The target is a YkgJ family cysteine cluster protein from Planctomycetota.

Target sequence: MSDNTPTPHPCARCATMQKTCCQRAEILVTDGDLGRIAKHTGHRDFWHRRRPTDPAYFERDPDDPNWLRLAIAPDGTRQVLRRRPGGDCTFLGAKGCVLPTDVRPLVCRLYPFVFNEKRLLGEDPDYCPVKRLAPDGKGMLKVLDMREADGERWRRQLYEELWSDLEAADAAGTAEPTATIRTADRPRPC

Starting binder: NLFNEKSGGRLRMIYDFLEDMHDELLDLYQEAVEEGDKEAQREIASLIVAVNKAMKKVEELMQ

Co-folded model of the target and the binder:
Amino acid sequence: MSDNTPTPHPCARCATMQKTCCQRAEILVTDGDLGRIAKHTGHRDFWHRRRPTDPAYFERDPDDPNWLRLAIAPDGTRQVLRRRPGGDCTFLGAKGCVLPTDVRPLVCRLYPFVFNEKRLLGEDPDYCPVKRLAPDGKGMLKVLDMREADGERWRRQLYEELWSDLEAADAAGTAEPTATIRTADRPRPC
Amino acid sequence: NLFNEKSGGRLRMIYDFLEDMHDELLDLYQEAVEEGDKEAQREIASLIVAVNKAMKKVEELMQ
């Protein structure tokens, strides 16, 4: 007797094999992200400010020199999605993210693109077991049907919104957090 | 018609010019950070925001 169940979305299959970014990452949100999500959900109780615990978030990236000031406030905190007690993102459902793509935080739309302020840099090789999800040798971008044009548009929008947020915050004036230079050969955590 | 094929080519040129301005402003912002000049940081950030808005508008007109 054959099973006619459709093949699960690659992100749902990835979640069953290993922890996803929705279970591991501190998901940065811009004020624009907050507005879009609040409009969709009807409430604002899905985010908070917190200080990242992984010191990699505070490492200065020579290839993206404004990132720390854009992503982290001078008090060392940033806007992130809330997590459930088990560590899952508050929007992670049984079939993956419950938010429509155009409502998701921009960093979630961009992943697994690696990027800096000026361009896309390729794909994060460590996110999912791409060989099990795309055995024909194609990368995760192809499995997800992600186009570079969409990634570039989302990257530009992300930095547009981060700069607007920084401008608004700079009216208050504050000291910068201390930073060390990133030395890891893996992608910068978003 | 501002948005015909000839205007589309001119809008592409304007977008490319704005990109060059944006790149220069990013460099100036870093110099202001390195010098600790907070007033310059605020002023340059405001320019970056304005250029971002202009680029977004030009991109919308080209679609």
């Amino acid at each position: 007797m054959s099973d006619n169940t459709p093949t699960p979305h690659p992100c749902a299959r990835c979640a069953t094999m290993q922890k996803t970014c929705c279970q591991r990452a501190e998901i940065l949100v811009t004020d624009g992200d907050l507005g879009r999500i609040a409009k969709h959900t009807g409430h604002r109780d899905f985010w908070h400010r917190r200080r990242p615990t992984d010191p990699a978030y505070f490492e200065r990236d020579p290839d993206d020199p404004n990132w720390l000031r854009l992503a982290i406030a001078p008090d060392g905190t940033r806007q992130v999605l809330r997590r459930r007690p088990g560590g899952d993102c508050t929007f992670l459902g049984a079939k993956g993210c419950v938010l429509p793509t155009d409502v998701r935080p921009l960093v979630c739309r961009l992943y697994p693109f690696v990027f800096n302020e000026k361009r896309l840099l390729g794909e994060d090789p460590d996110y999912c077991p791409v060989k099990r999800l795309a055995p024909d040798g194609k990368g995760m971008l192809k499995v997800l049907d992600m186009r570079e044009a969409d990634g570039e548009r989302w990257r530009r929008q992300l930095y547009e919104e981060l700069w607007s947020d920084l401008e608004a915050a700079d009216a208050a004036g504050t000291a910068e957090p201390t930073a060390t230079i990133r030395t890891a050969d893996r992608p910068r955590p978003c | 018609n501002l948005f015909n094929e000839k205007s589309g080519g001119r809008l592409r040129m304007i977008y490319d010019f704005l990109e060059d301005m944006h790149d220069e402003l990013l460099d100036l912002y870093q110099e202001a950070v390195e010098e600790g000049d907070k007033e310059a940081q605020r002023e340059i950030a405001s320019l970056i925001v304005a250029v971002n808005k202009a680029m977004k508008k030009v991109e919308e007109l080209m679609q």

Every structure and binding effect described here is computed, and none has been measured.

In your view, is the R42M mutant a gain or a loss for predicted binding? Seemingly a large loss, so the starting binder remains the working design. R42, on the binder's second helix, only grazes the target's D170, yet with methionine there the complex cannot be modelled reliably. The positive charge may matter near this acidic residue, though so light a contact hardly explains the drop.

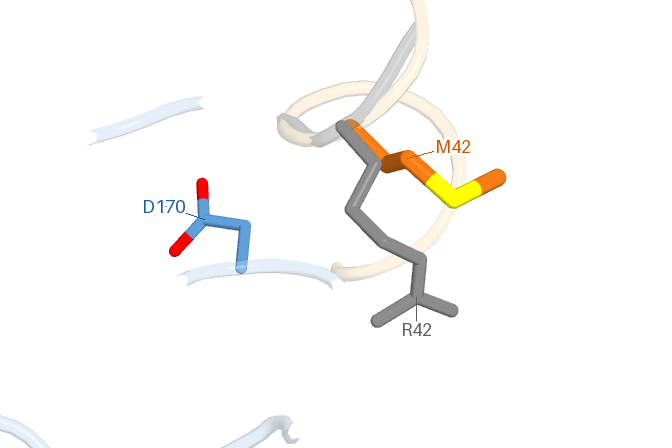
R42M laid onto the earlier pose near target D170, with the old side chain gray, the new one orange and target residues blue. Only one of the repeated predictions is pictured each time, with dashes for its possible hydrogen bonds; the discussion ignores those that don't recur across predictions.

Suppose A45T were present. Would predicted binding be poorer? No, better, and this mutant becomes the working design. Alanine on the second helix rests against the target's W163, and threonine keeps that contact while also reaching E167. The slightly larger side chain probably fills spare room beside the target helix.

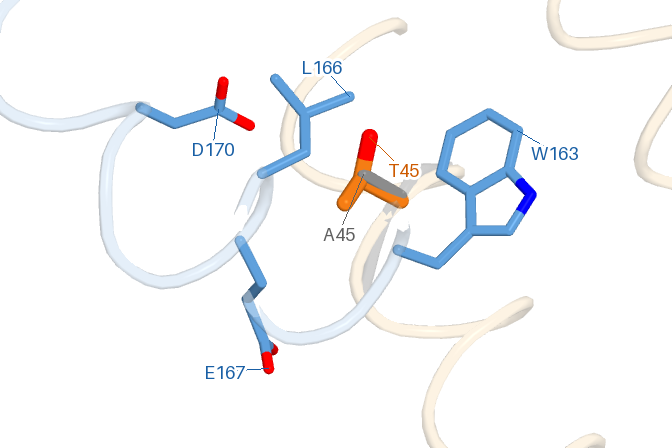
A45T with target W163, L166, E167 and D170.

Is the E59D mutant expected to keep, gain or lose binding? Likely to keep it, and the working design stands. E59, late in the second helix, forms a salt bridge with the target's R156. The shorter aspartate makes no lasting contact, which suggests that this particular bridge is dispensable.

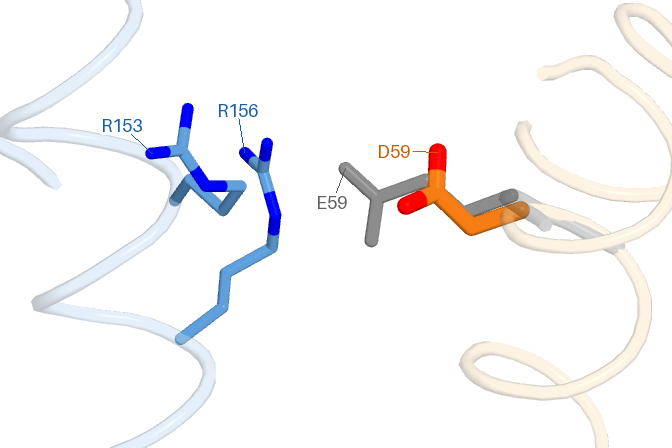
E59D with target R153 and R156.

Would you call V33E a gain or a loss for predicted binding? Seemingly neither, so valine stays. On the binder's first helix, V33 lies against the target's R69. Glutamate forms a salt bridge with that arginine but also comes close to the target's E176, and the attraction and repulsion may cancel.

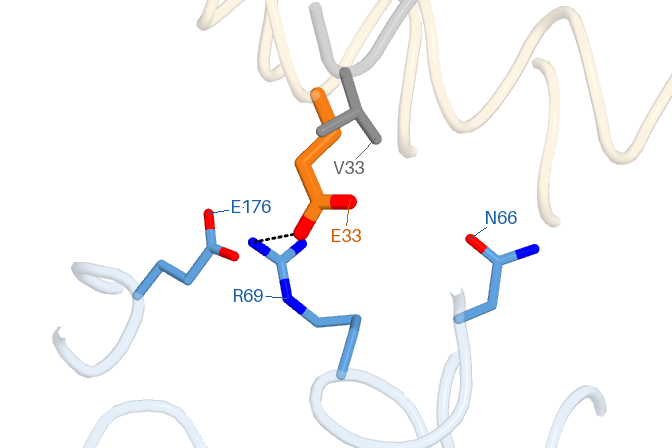
V33E with target N66, R69 and E176.

Suppose the binder carried Y15F. Would it be modelled as a poorer binder? No, a better one, and the substitution is carried forward. In the working design, Y15 on the first helix only brushes the target's R156, whereas phenylalanine packs against it. Losing the hydroxyl may let the ring settle more closely. Elsewhere, the binder's K38 and Q41 reach target G173, with Q41 hydrogen bonding to its backbone, while R42 loses contact with D170. The gain may therefore not be purely local.

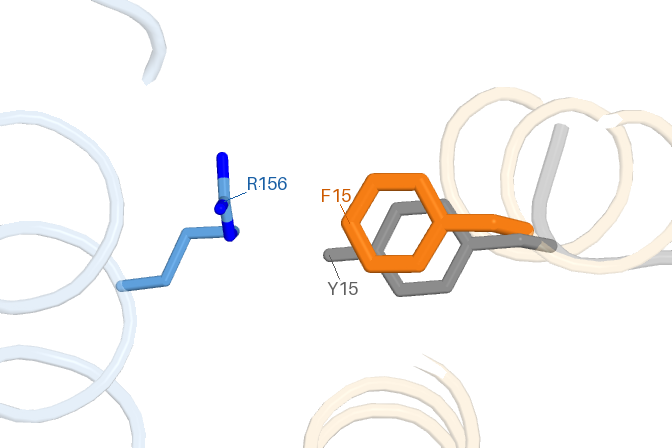
Y15F with target R156.

Should we expect the K53S mutant to keep, gain or lose binding? Likely to lose a great deal, so lysine stays. K53, on the second helix, makes only glancing contact with the target's E160, but the serine mutant has no dependable modelled pose. The contacts alone do not explain this. Lysine may offer useful charge near the glutamate, and it also favors a helix more than serine does.

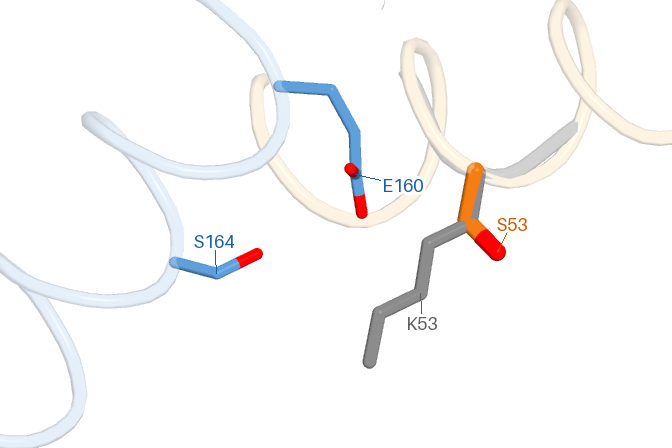
K53S laid onto the earlier pose near target E160 and S164.

With F15 now in place, is E59D a predicted gain or loss? Seemingly a wash, and glutamate is retained. Here the binder's E59 lies against target R153 and forms a salt bridge with R156. Aspartate bridges to R153 instead, so either acid appears to suit this pair of arginines.

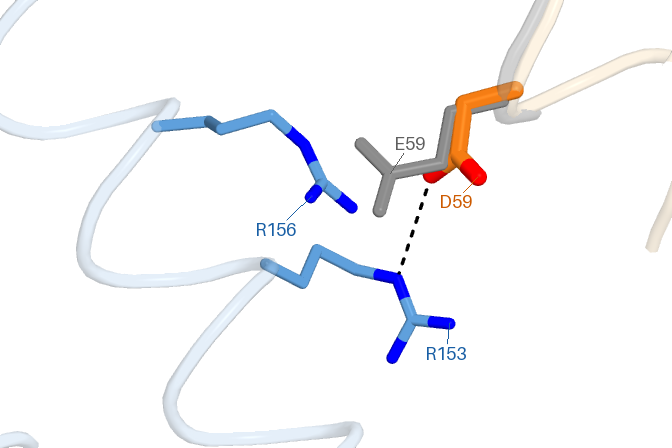
E59D with target R153 and R156.

Suppose N52K were introduced. Would computed binding suffer? No, it is about as good as before, and the working design is unchanged. N52, midway along the second helix, touches only the target's E160. Lysine adds a salt bridge to E117 and packs against Y159 and W163 as well, while the binder's K53 settles against E160. These extra contacts bring no clear benefit, perhaps because confining a flexible, charged side chain has its own cost.

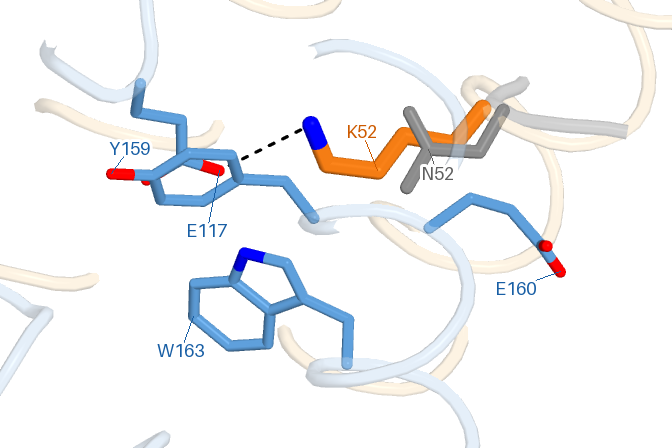
N52K with target E117, Y159, E160 and W163.

Is binding expected to hold, rise or fall in the S46V mutant? Likely to fall, so serine stays. S46, on the second helix, hydrogen bonds to the target's E167. Valine still touches that glutamate but has no hydroxyl to offer it, which probably accounts for the loss. Nearby, the binder's R42 regains D170, but Q41 loses its packing against target G173, and R42 and T45 part from A172.

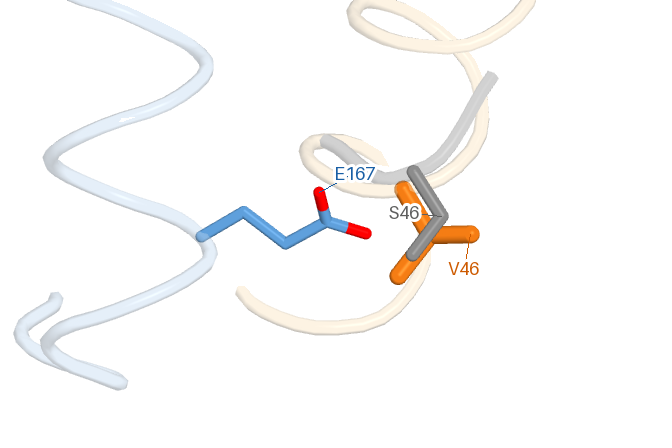
S46V with target E167.

Do you take E59L for a gain or a loss in predicted binding? Seemingly a large loss, and it is dropped. The binder's glutamate meets target R153 and R156, whereas the leucine mutant cannot be placed on the target with confidence. Since aspartate is tolerated even without a steady salt bridge, what matters may be negative charge near these arginines rather than one exact pairing.

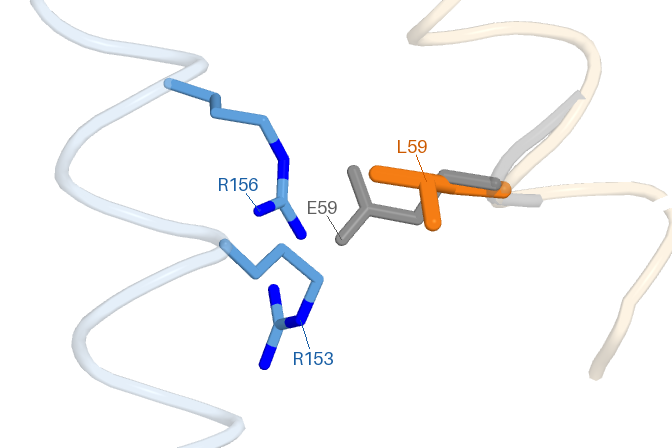
E59L laid onto the earlier pose near target R153 and R156.

Suppose N52Y were present. Would the binder be predicted to bind more poorly? No, better, and this becomes the working design. Where asparagine touches only the target's E160, tyrosine packs against E117, R156, Y159, E160 and W163 and hydrogen bonds to E117. A rigid ring with a polar tip seems to fit this partly aromatic, partly charged site better than lysine does.

On the binder's first helix, H22 also gains a hydrogen bond to target E117, and D23 a salt bridge to K118, both in a loop. The binder's K53 now rests on E160, while L26 loses contact with W163 and V49 with E167.

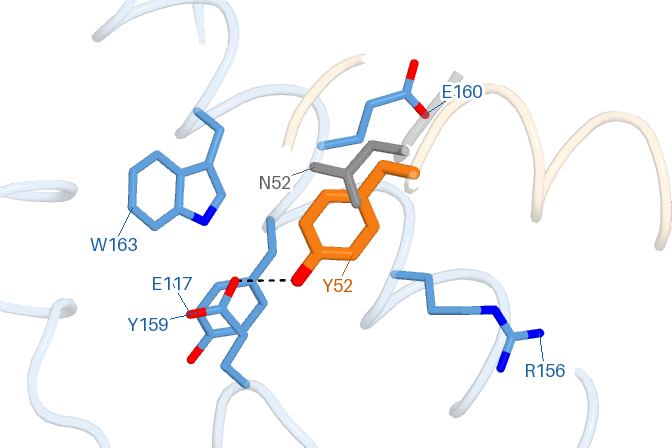
N52Y with target E117, R156, Y159, E160 and W163.

Would you expect the Q30N mutant to keep, gain or lose binding? Likely to keep it, and glutamine remains. Q30, on the first helix, lies against the target's P65 and hydrogen bonds to N66. The shorter asparagine scarcely reaches either, so these contacts appear to contribute little.

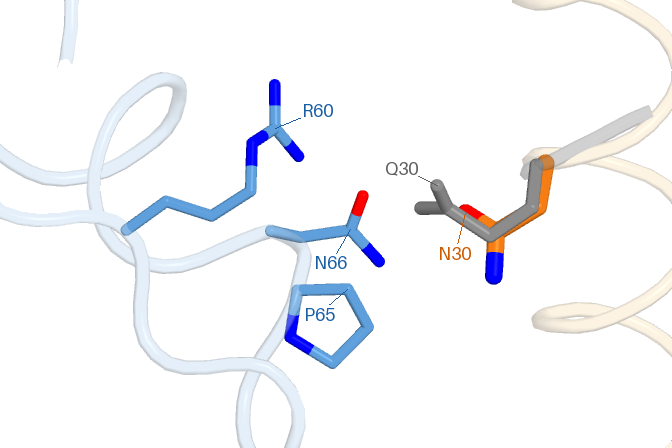
Q30N with target R60, P65 and N66.

Is Y52T, to your mind, a predicted gain or loss? Seemingly a loss, so tyrosine stays. Of the ring's target partners, threonine keeps only E160. The binder's H22 and D23 also lose their links to target E117 and K118, and the return of L26 to W163 and V49 to E167 does not compensate. This largely reverses the changes seen with N52Y, suggesting that the ring both fills its site and helps the first helix engage the loop.

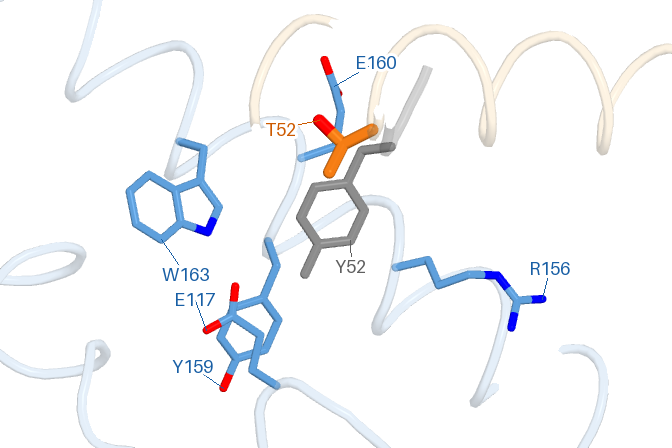
Y52T with target E117, R156, Y159, E160 and W163.

Suppose the binder had K53D. Would its modelled binding be poorer? Yes, much poorer, and lysine is kept. K53 lies against the target's E160, whereas aspartate finds no stable partner and the binder shifts position. The binder's D23 loses its salt bridge to target K118, and Q30 loses P65 and N66. Repulsion from E160 may contribute, but neutral serine also fares badly, so the loss of lysine itself probably matters.

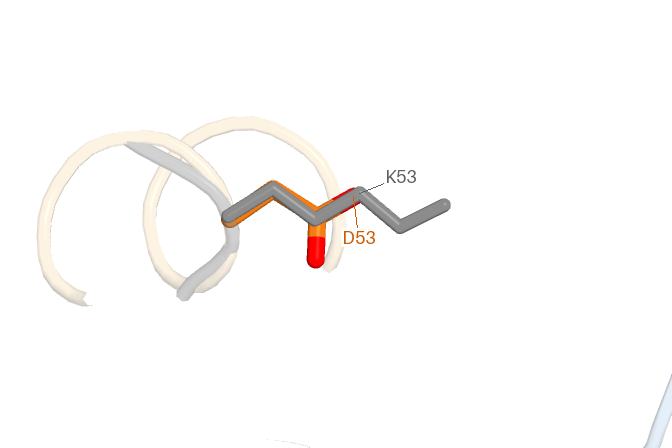
K53D, with the old binder laid onto the new pose and no target residue close enough to draw.

Is the I48V mutant expected to keep, gain or lose binding? Likely to keep it, and isoleucine stays. On the second helix, both side chains pack against the target's W163, so the extra carbon seems unnecessary. Elsewhere, the binder's L26 regains W163 and K53 forms a salt bridge with E160, while K56 loses its hydrogen bond to Q157.

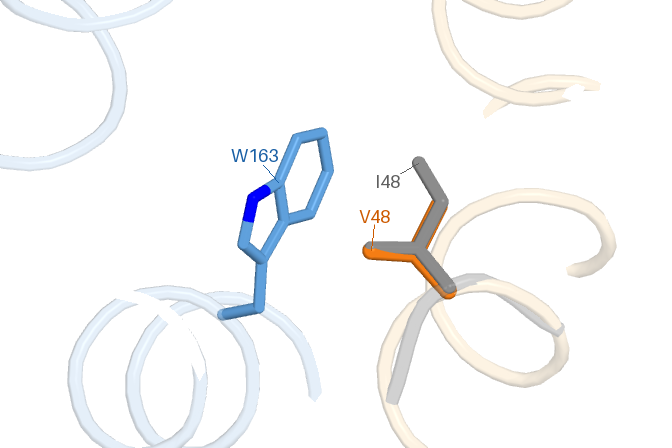
I48V with target W163.

The best design overall combines Y15F, A45T and N52Y. It is predicted to bind far better than the starting binder, with a confidently modelled interface.

Final binder: NLFNEKSGGRLRMIFDFLEDMHDELLDLYQEAVEEGDKEAQREITSLIVAVYKAMKKVEELMQ

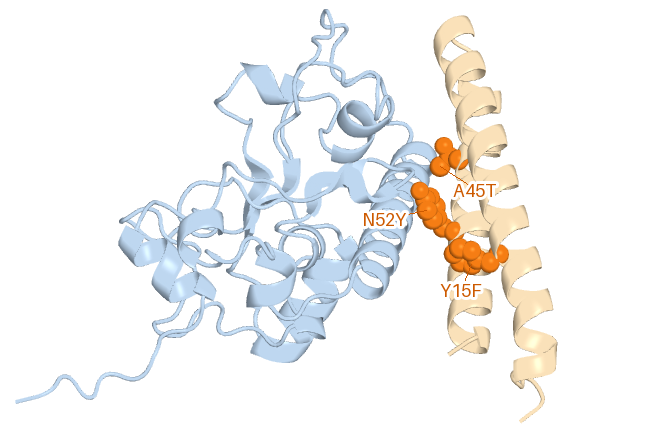
The whole final complex, with the target pale blue, the binder pale orange and side chains that differ from the start as orange spheres.

For this target, the predictions favor a binder that surrounds W163 with Y29, T45, I48, V49 and Y52. At binder position 52 they favor tyrosine, which spans the target's helical surface and loop residue E117, while H22 and D23 engage the loop's E117 and K118. Phenylalanine at 15 suits the target's R156, and threonine at 45 reaches both W163 and E167.

Around this core, they favor polar side chains that complement the target: arginine at 42 near D170, serine at 46 for E167, lysine at 53 beside E160, and an acid at 59 near R153 and R156. Positions 30, 33 and 48 tolerate the substitutions tried. The predictions argue against hydrophobic replacements at 42, 46 and 59, a small side chain at 52, and serine or aspartate at 53.